# Side-chain chemistry of a nanobody against a Bacteroidota HMA domain protein

A binder at this site must accommodate charged, polar and nonpolar groups within a small area. The target, an HMA domain-containing protein from Bacteroidota, presents a helical surface with acids (D37, E40, D41), amides (Q45, Q46) and hydrophobic side chains (M38, F50), beside a strand running from R55 to E58. Burying the polar groups costs hydration, which new interactions must repay.

Target sequence: MKRLILIMLICITNLAFGQINNKKIETVKIQTSAICDMCEDLIVQQNLAFEKGVRYAEMDLKTGVLTVNYRKDKTSVSHLRSLISSLGYRADSVKADSLAYENLHFCCKKPFEDEK

Starting nanobody: QVQLQESGGGLVQAGGSLRLSCAASGRTFSDYNMGWFRQAPGKEREFVAAIFSISGGTKYVDSVKGRFTISRDNSKNTVYLEMNSLKPEDTAVYYCGAKEPVYRYSEWLNAADYWGQGTQVTVSS

Modelled complex:
């Protein structure tokens, strides 16, 4: 009787703590319109690296796909998409902010502008 | 490997100015994002300013915007922090930090790959 109650209490507490920890962290892939290392620098190095809850981020410049590992209690995919849009890039179905796009470095719009 | 050495700290009256320097030795200084951090007694180290290697962009904590300017000179392997209109609350040990542009863990605010030893800045009222 006493052993079964103690085992149940230990199991219940471990399950609750384990599930909470496991559900706080997620990884998402976001399709962006990024095409050059200036884009990665703006999105990842200047912004995501300072975003509360983002644990790491990596941009694949061949595809524009951004991988973000984040804490769900600190931020969300919806917030991440909005942030990327505010920087002038498409993020999945969220369109780029038009003004921010126009202010992007030429390699993000016209890779060969001012070449020569 | 990068070794960092800060200089230019000292005692200054409120409203005064200082220019901190961080000399880097080792390979590929121009490849690193560079930052300044500060730690007041009994407080956690906090981010002050960063300059990014690819774009040359800058970022500042709100409390120093308009007063502090970060810059770098790749030919001298040196990053600078020009501090104007200094206030007593700017009193801290100032650290130079270097980070490779590969972002792996946690907020940049405390995540440099290399640190200097620090330089004391004291602002008297």
């Amino acid at each position: 009787m006493k052993r079964l109650i103690l085992i149940m209490l230990i199991c219940i507490t471990n399950l609750a703590f384990g599930q909470i920890n496991n559900k706080k962290i997620e990884t998402v892939k976001i399709q962006t319109s990024a095409i050059c290392d200036m884009c990665e620098d703006l999105i990842v190095q200047q912004n995501l690296a300072f975003e509360k809850g983002v644990r790491y981020a990596e941009m694949d410049l061949k595809t524009g796909v951004l991988t973000v590992n984040y804490r769900k209690d600190k931020t969300s995919v919806s917030h991440l998409r909005s942030l990327i849009s505010s920087l002038g890039y498409r993020a999945d179905s969220v369109k780029a902010d038009s003004l921010a796009y126009e202010n992007l470095h030429f390699c993000c719009k016209k890779p060969f502008e001012d070449e020569k | 490997q990068v070794q960092l050495q800060e200089s230019g700290g000292g005692l200054v009256q409120a409203g005064g100015s200082l220019r901190l320097s961080c000399a880097a030795s080792g390979r590929t200084f121009s490849d690193y994002n560079m930052g300044w951090f500060r730690q007041a007694p009994g407080k956690e180290r906090e981010f002050v300013a960063a300059i990014f290697s690819i774009s040359g962009g800058t970022k500042y904590v709100d409390s120093v915007k308009g007063r502090f300017t970060i810059s770098r000179d790749n030919s001298k392997n040196t990053v600078y922090l020009e501090m104007n209109s200094l206030k007593p609350e700017d009193t801290a040990v100032y650290y130079c930090g270097a980070k490779e542009p590969v972002y792996r863990y946690s907020e940049w605010l405390n995540a440099a790959d290399y640190w200097g030893q620090g330089t004391q800045v004291t602002v008297s009222s």

All structures and binding outcomes here are computed predictions, not measurements. Numbering is sequential along each chain rather than by an antibody convention. Each design mutates the best design so far, initially the starting nanobody, and is compared with it.

## The target helix and neighboring strand

The F52L+Y103W variant's predicted engagement with the target fades sharply. Beforehand, CDR2 residue F52 lies against target Q45, Q46 and F50, while CDR3 residue Y103 grazes target Q45, Y56 and A57. The variant has no reliable pose, so lost aromatic packing and added bulk are both possible causes.

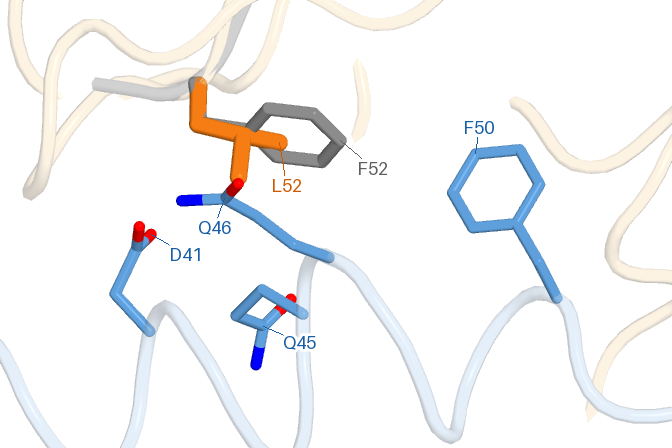
F52L overlaid on the earlier pose near target Q45, Q46 and F50, with the old side chain gray, the new orange and target residues blue. These views use one predicted model apiece and draw its polar contacts as dashes; the text goes by what most predictions agree on, which may be fewer bonds.

After I54Y, the binder is predicted to bind more loosely. In CDR2, I54 rests against target D37, M38 and D41. Tyrosine yields no dependable pose, suggesting that its ring is too large here.

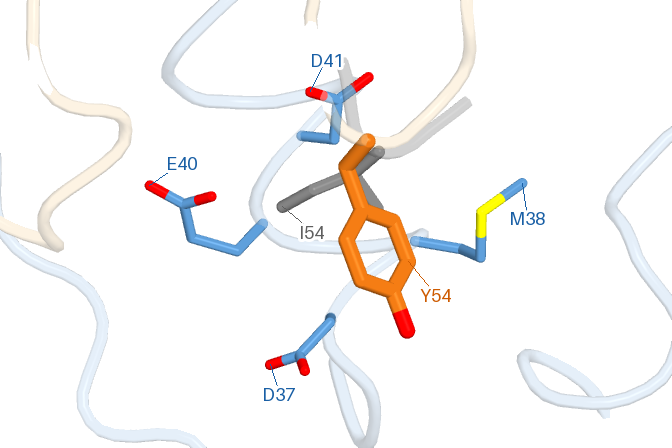
I54Y beside target D37, M38 and D41.

Y103E+R104L is a predicted loss for binding. Both original CDR3 residues touch the target strand only lightly, and the variant cannot be placed with confidence. Adding an acid and removing a base may be unfavorable near the target's carboxylates.

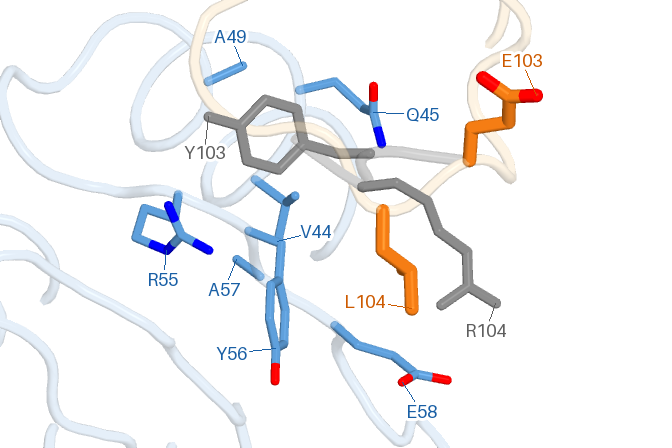
Y103E+R104L overlaid on the earlier pose near target R55, Y56, A57 and E58.

For I54L+Y105G, the predicted direction of binding is upward, and both mutations are carried forward. L54 keeps the contacts of isoleucine. In CDR3, Y105 only brushes target R55 and Y56, whereas G105 forms a backbone hydrogen bond with target A57. The binder's V102 backbone also bonds to target Q45, while S106 loses its bond to target R55. Glycine may let the loop settle against the strand, although neither mutation is tested alone.

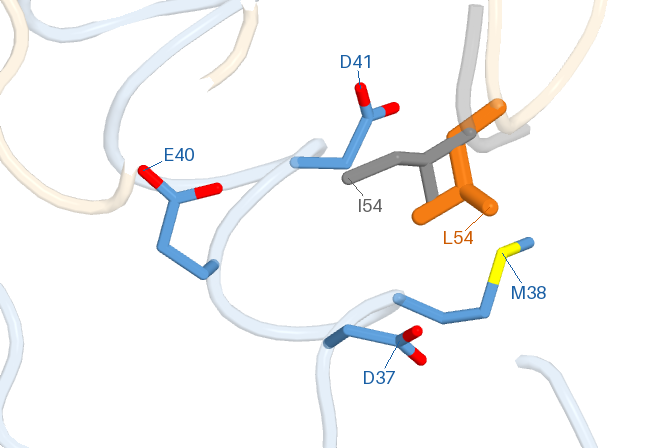
I54L beside target D37, M38 and D41.

## CDR3 along the target surface

The R104N+L109I variant's modelled grip is looser than before. R104 lies against target E58, a contact the shorter, neutral asparagine does not sustain, which may explain the decline. CDR3 position 109 skims target A49 and F50 with either side chain, and the backbone bond to target Q45 moves from V102 to P101.

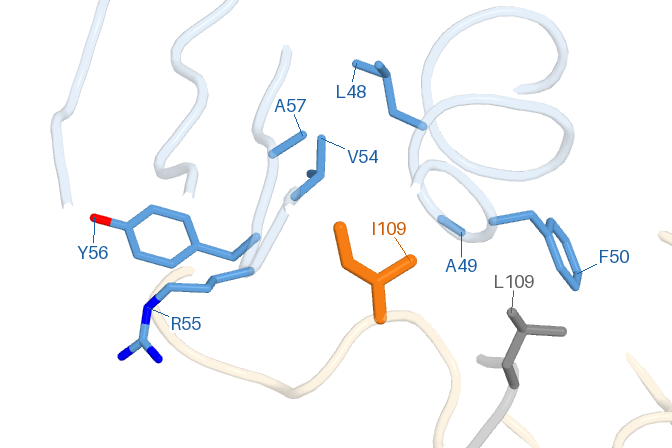
L109I near target A49 and F50, with the old binder overlaid on the new pose.

The P101R+Y103F+E107R variant's predicted engagement intensifies, making it the best design so far. P101 has no persistent contact, but R101 forms a salt bridge with target D41. F103 keeps only light contacts, giving up tyrosine's packing on target E40 and L61 and its backbone bond to M59. R107 trades a backbone bond with target R55 for packing on A49. Better charge complementarity plausibly outweighs these losses, though the contributions cannot be separated.

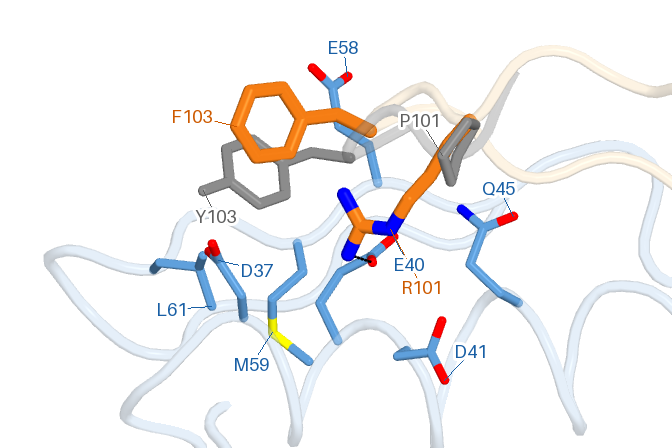
Y103F and P101R near target E40, D41, M59 and L61.

After F103T+W108K, the binder is expected to bind more loosely. In CDR3, W108 packs against target F50 and shares a backbone hydrogen bond with A49, while lysine merely grazes target R55. T103 just reaches target D37, the pose shifts, and L109 replaces R107 against target A49. Removing both aromatic rings may deprive the loop of support.

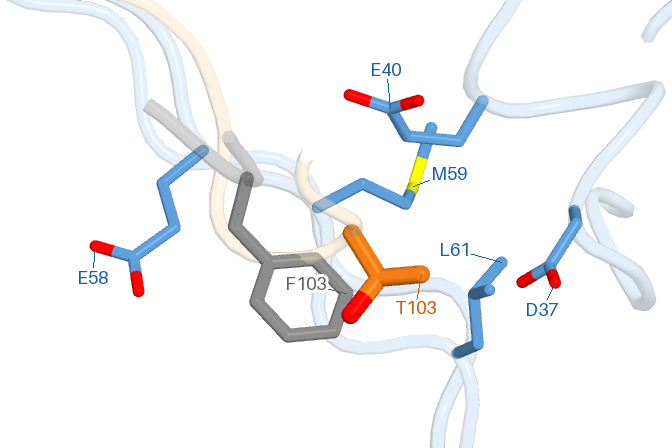
F103T near target D37, E40 and E58.

S55N+F103Y is a large predicted loss for binding, with no reliable pose. In CDR2, S55 hydrogen-bonds to target D41 and Q46 and rests against M38. Since tyrosine at the now lightly engaged position 103 is tolerated in earlier designs, the larger asparagine is the likelier cause.

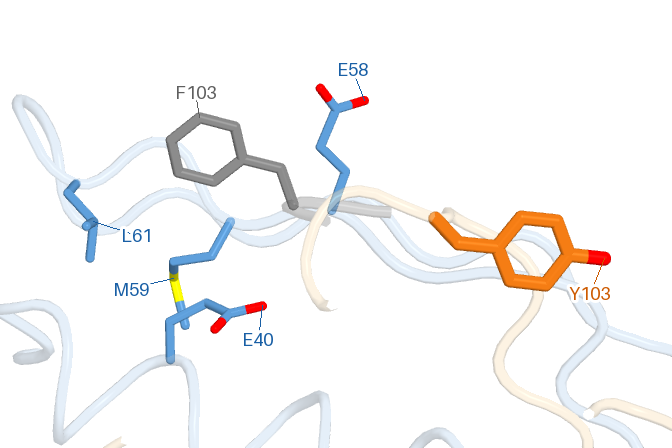
F103Y overlaid on the earlier pose near target E40, E58, M59 and L61.

For R101Y+R104A, predicted binding moves downward. The arginines form salt bridges with target D41 and E58, respectively, and their neutral replacements make only glancing contacts. Both R107 and W108 also lose their hold on target A49, with R107 moving to R55. The result is consistent with a need for positive charge opposite these acids.

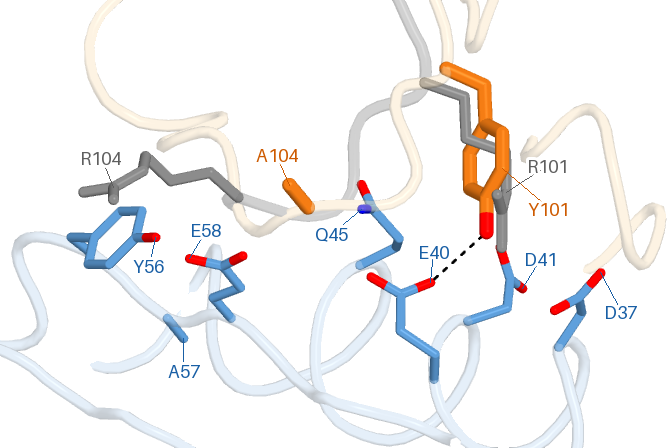
R101Y+R104A near target D41 and E58.

## CDR2 and the surroundings of target F50

The L54F+S55R+S106H variant's predicted grip is far looser than before. L54 and S55 sit against target M38 and D41, while CDR3 residue S106 lightly touches target A49 and R55. All three grow larger and no credible pose emerges, suggesting crowding.

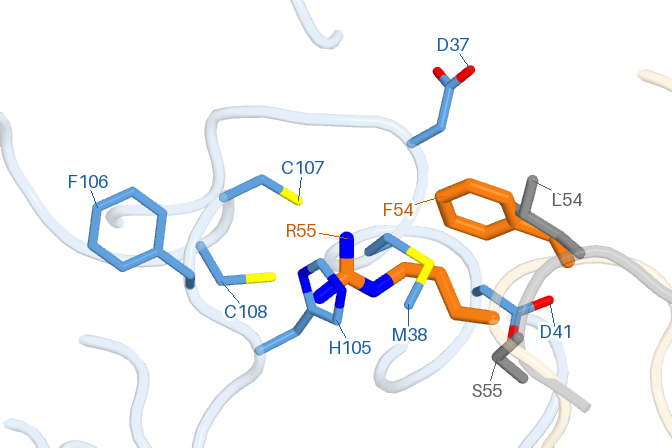
L54F and S55R overlaid on the earlier pose near target D37, M38 and D41.

The R101T+S106T+L109F variant's computed engagement fades. T101 only brushes target E40, forfeiting the D41 salt bridge, and R107 leaves target A49. Position 106 remains marginal, and F109 lies on target F50 as leucine does. The missing salt bridge is the most evident explanation.

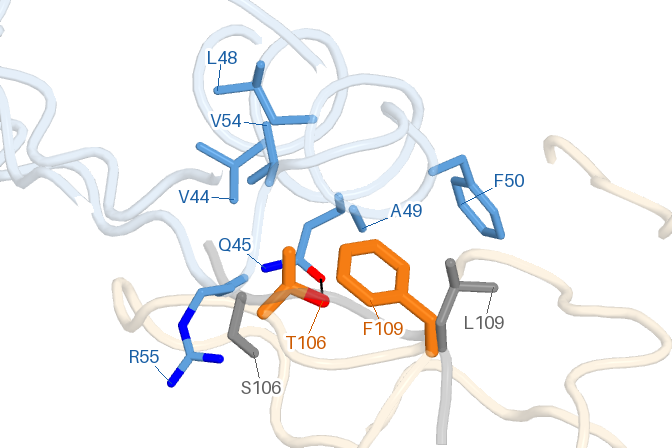
L109F and S106T near target A49, F50 and R55, with the old binder overlaid on the new pose.

After K59I+S106L, the binder is predicted to bind much more loosely, without a dependable pose. In CDR2, K59 hydrogen-bonds to the backbone of target Q46 and packs against Q46 and F50. Isoleucine cannot supply that bond, although leucine at the marginal position 106 may also interfere.

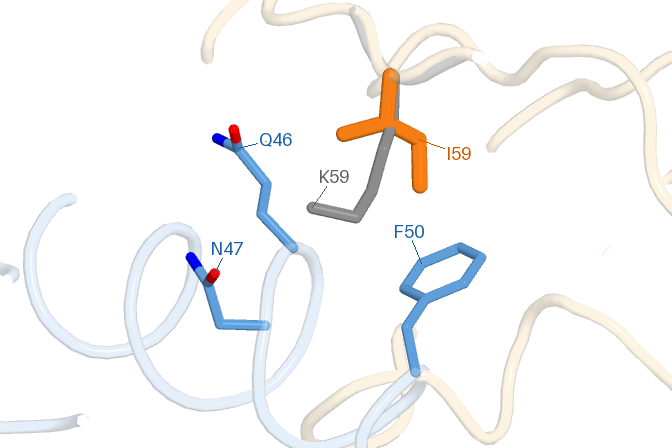
K59I overlaid on the earlier pose near target Q46, N47 and F50.

S55R alone is a large predicted loss for binding, and the variant cannot be confidently placed. Arginine could in principle pair with target D41, but serine's short-range bonds to D41 and Q46 apparently occupy a space too tight for it.

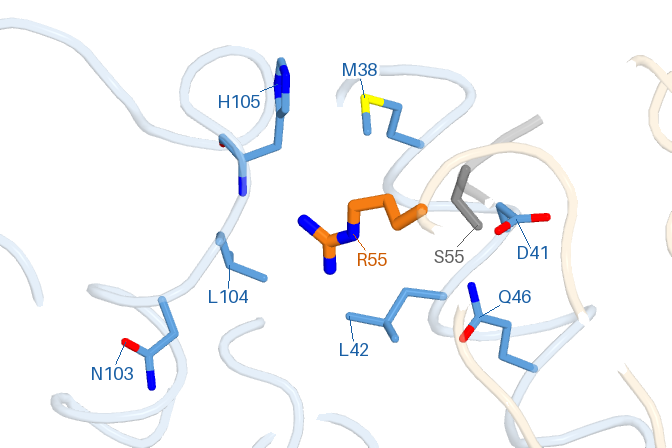
S55R beside target M38, D41 and Q46.

For G57S+L109E, the predicted direction is upward, and both mutations are kept. CDR2 position 57 grazes target Q46 before and after. E109 gives up leucine's packing on target F50, and R107 loses its packing on target A49. These contacts do not explain the gain.

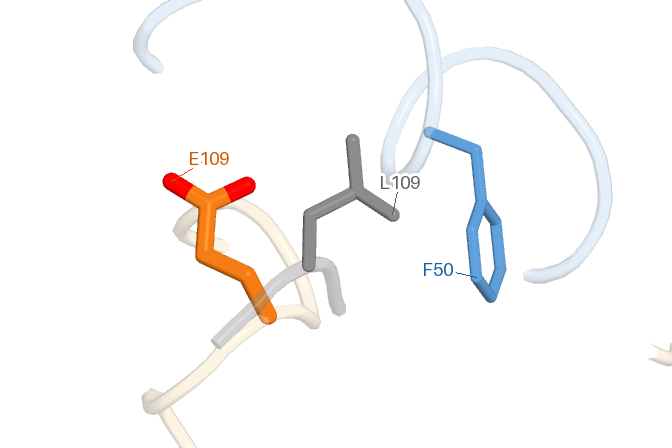
L109E near target F50.

The F52R+G105I variant's modelled grip is far looser than before, with no reliable pose. Arginine replaces the ring lying on target Q45, Q46 and F50, while isoleucine adds a branched side chain where glycine skirts target R55, Y56 and A57. Either could disrupt the fit.

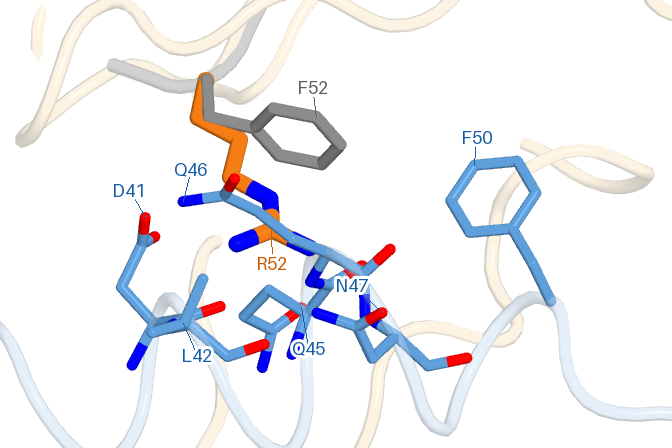
F52R overlaid on the earlier pose near target Q45, Q46 and F50.

## The base of CDR3

The K99L variant's predicted engagement remains about steady, and the mutation is not kept. K99 has no lasting contact, and leucine only brushes target F50. R101 gains packing on target Q45, while W108 exchanges its backbone bond to target A49 for packing on K52, changes that may offset one another.

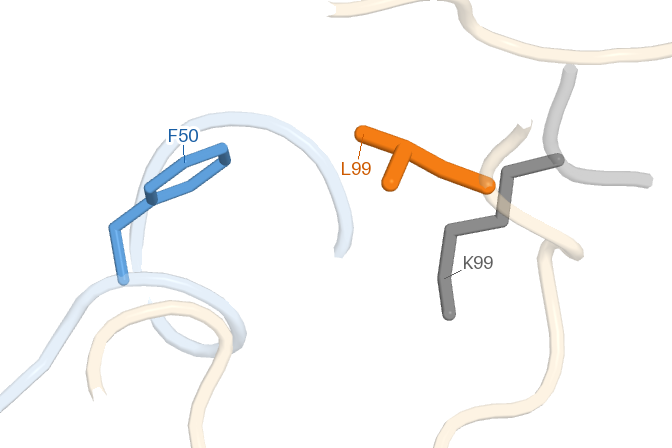
K99L near target F50.

After E100K, the binder is predicted to bind tighter, and the mutation is kept. Neither side chain contacts the target steadily, and W108 loses its backbone bond to target A49. Direct contacts do not account for the gain, but the charge reversal may improve longer-range attraction to the target's acids.

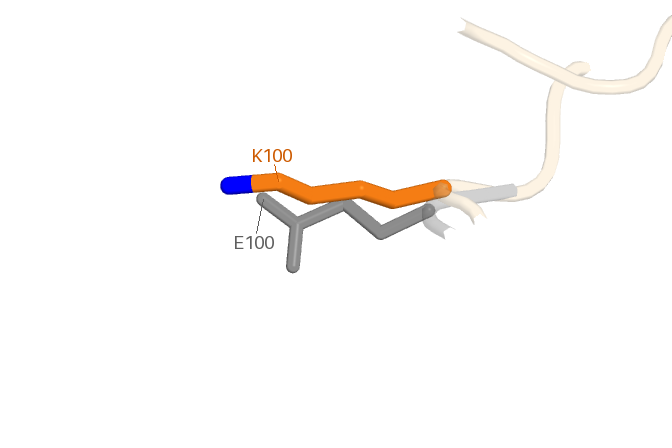
E100K, with no target residue close enough to be drawn.

## What the predictions favor

The best design overall carries I54L+G57S+E100K+P101R+Y103F+Y105G+E107R+L109E. It is predicted to bind far better than the starting nanobody, with moderate confidence in its interface.

Final sequence: QVQLQESGGGLVQAGGSLRLSCAASGRTFSDYNMGWFRQAPGKEREFVAAIFSLSGSTKYVDSVKGRFTISRDNSKNTVYLEMNSLKPEDTAVYYCGAKKRVFRGSRWENAADYWGQGTQVTVSS

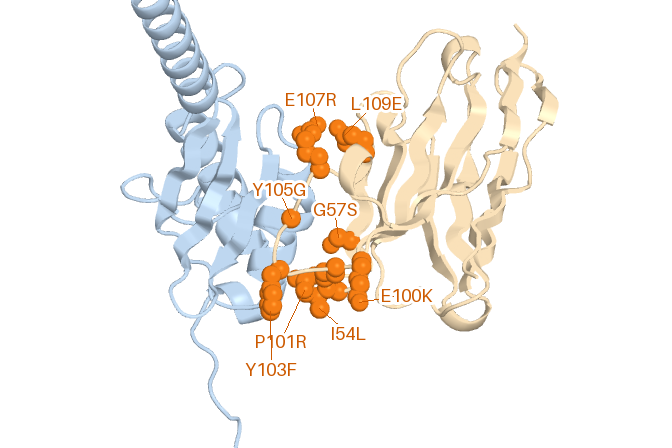
The final complex, with the target pale blue, the binder pale orange and side chains that differ from the start as orange spheres.

The predictions favor aromatic packing around target F50, supplied by the binder's framework F47, F52 and W108. Against the helix, they favor an aliphatic residue at binder position 54, a small hydrogen-bonding serine at 55, and lysine at 59 to reach the target Q46 backbone.

In CDR3, they favor long basic side chains, with R101 pairing with target E40 and D41, R104 pairing with target E58, and lysine at 100. Hydrogen bonds involving the main chain complete the interface, linking binder V102 to target Q45, G105 to A57, and R107 to the E51 backbone.

The changes to avoid are aromatic bulk at 54, enlargement of S55 even with a complementary charge, and loss of the arginines at 101 and 104 or the rings at 52 and 108. Only I54Y and S55R test these cautions singly, so the others rest on combined mutations.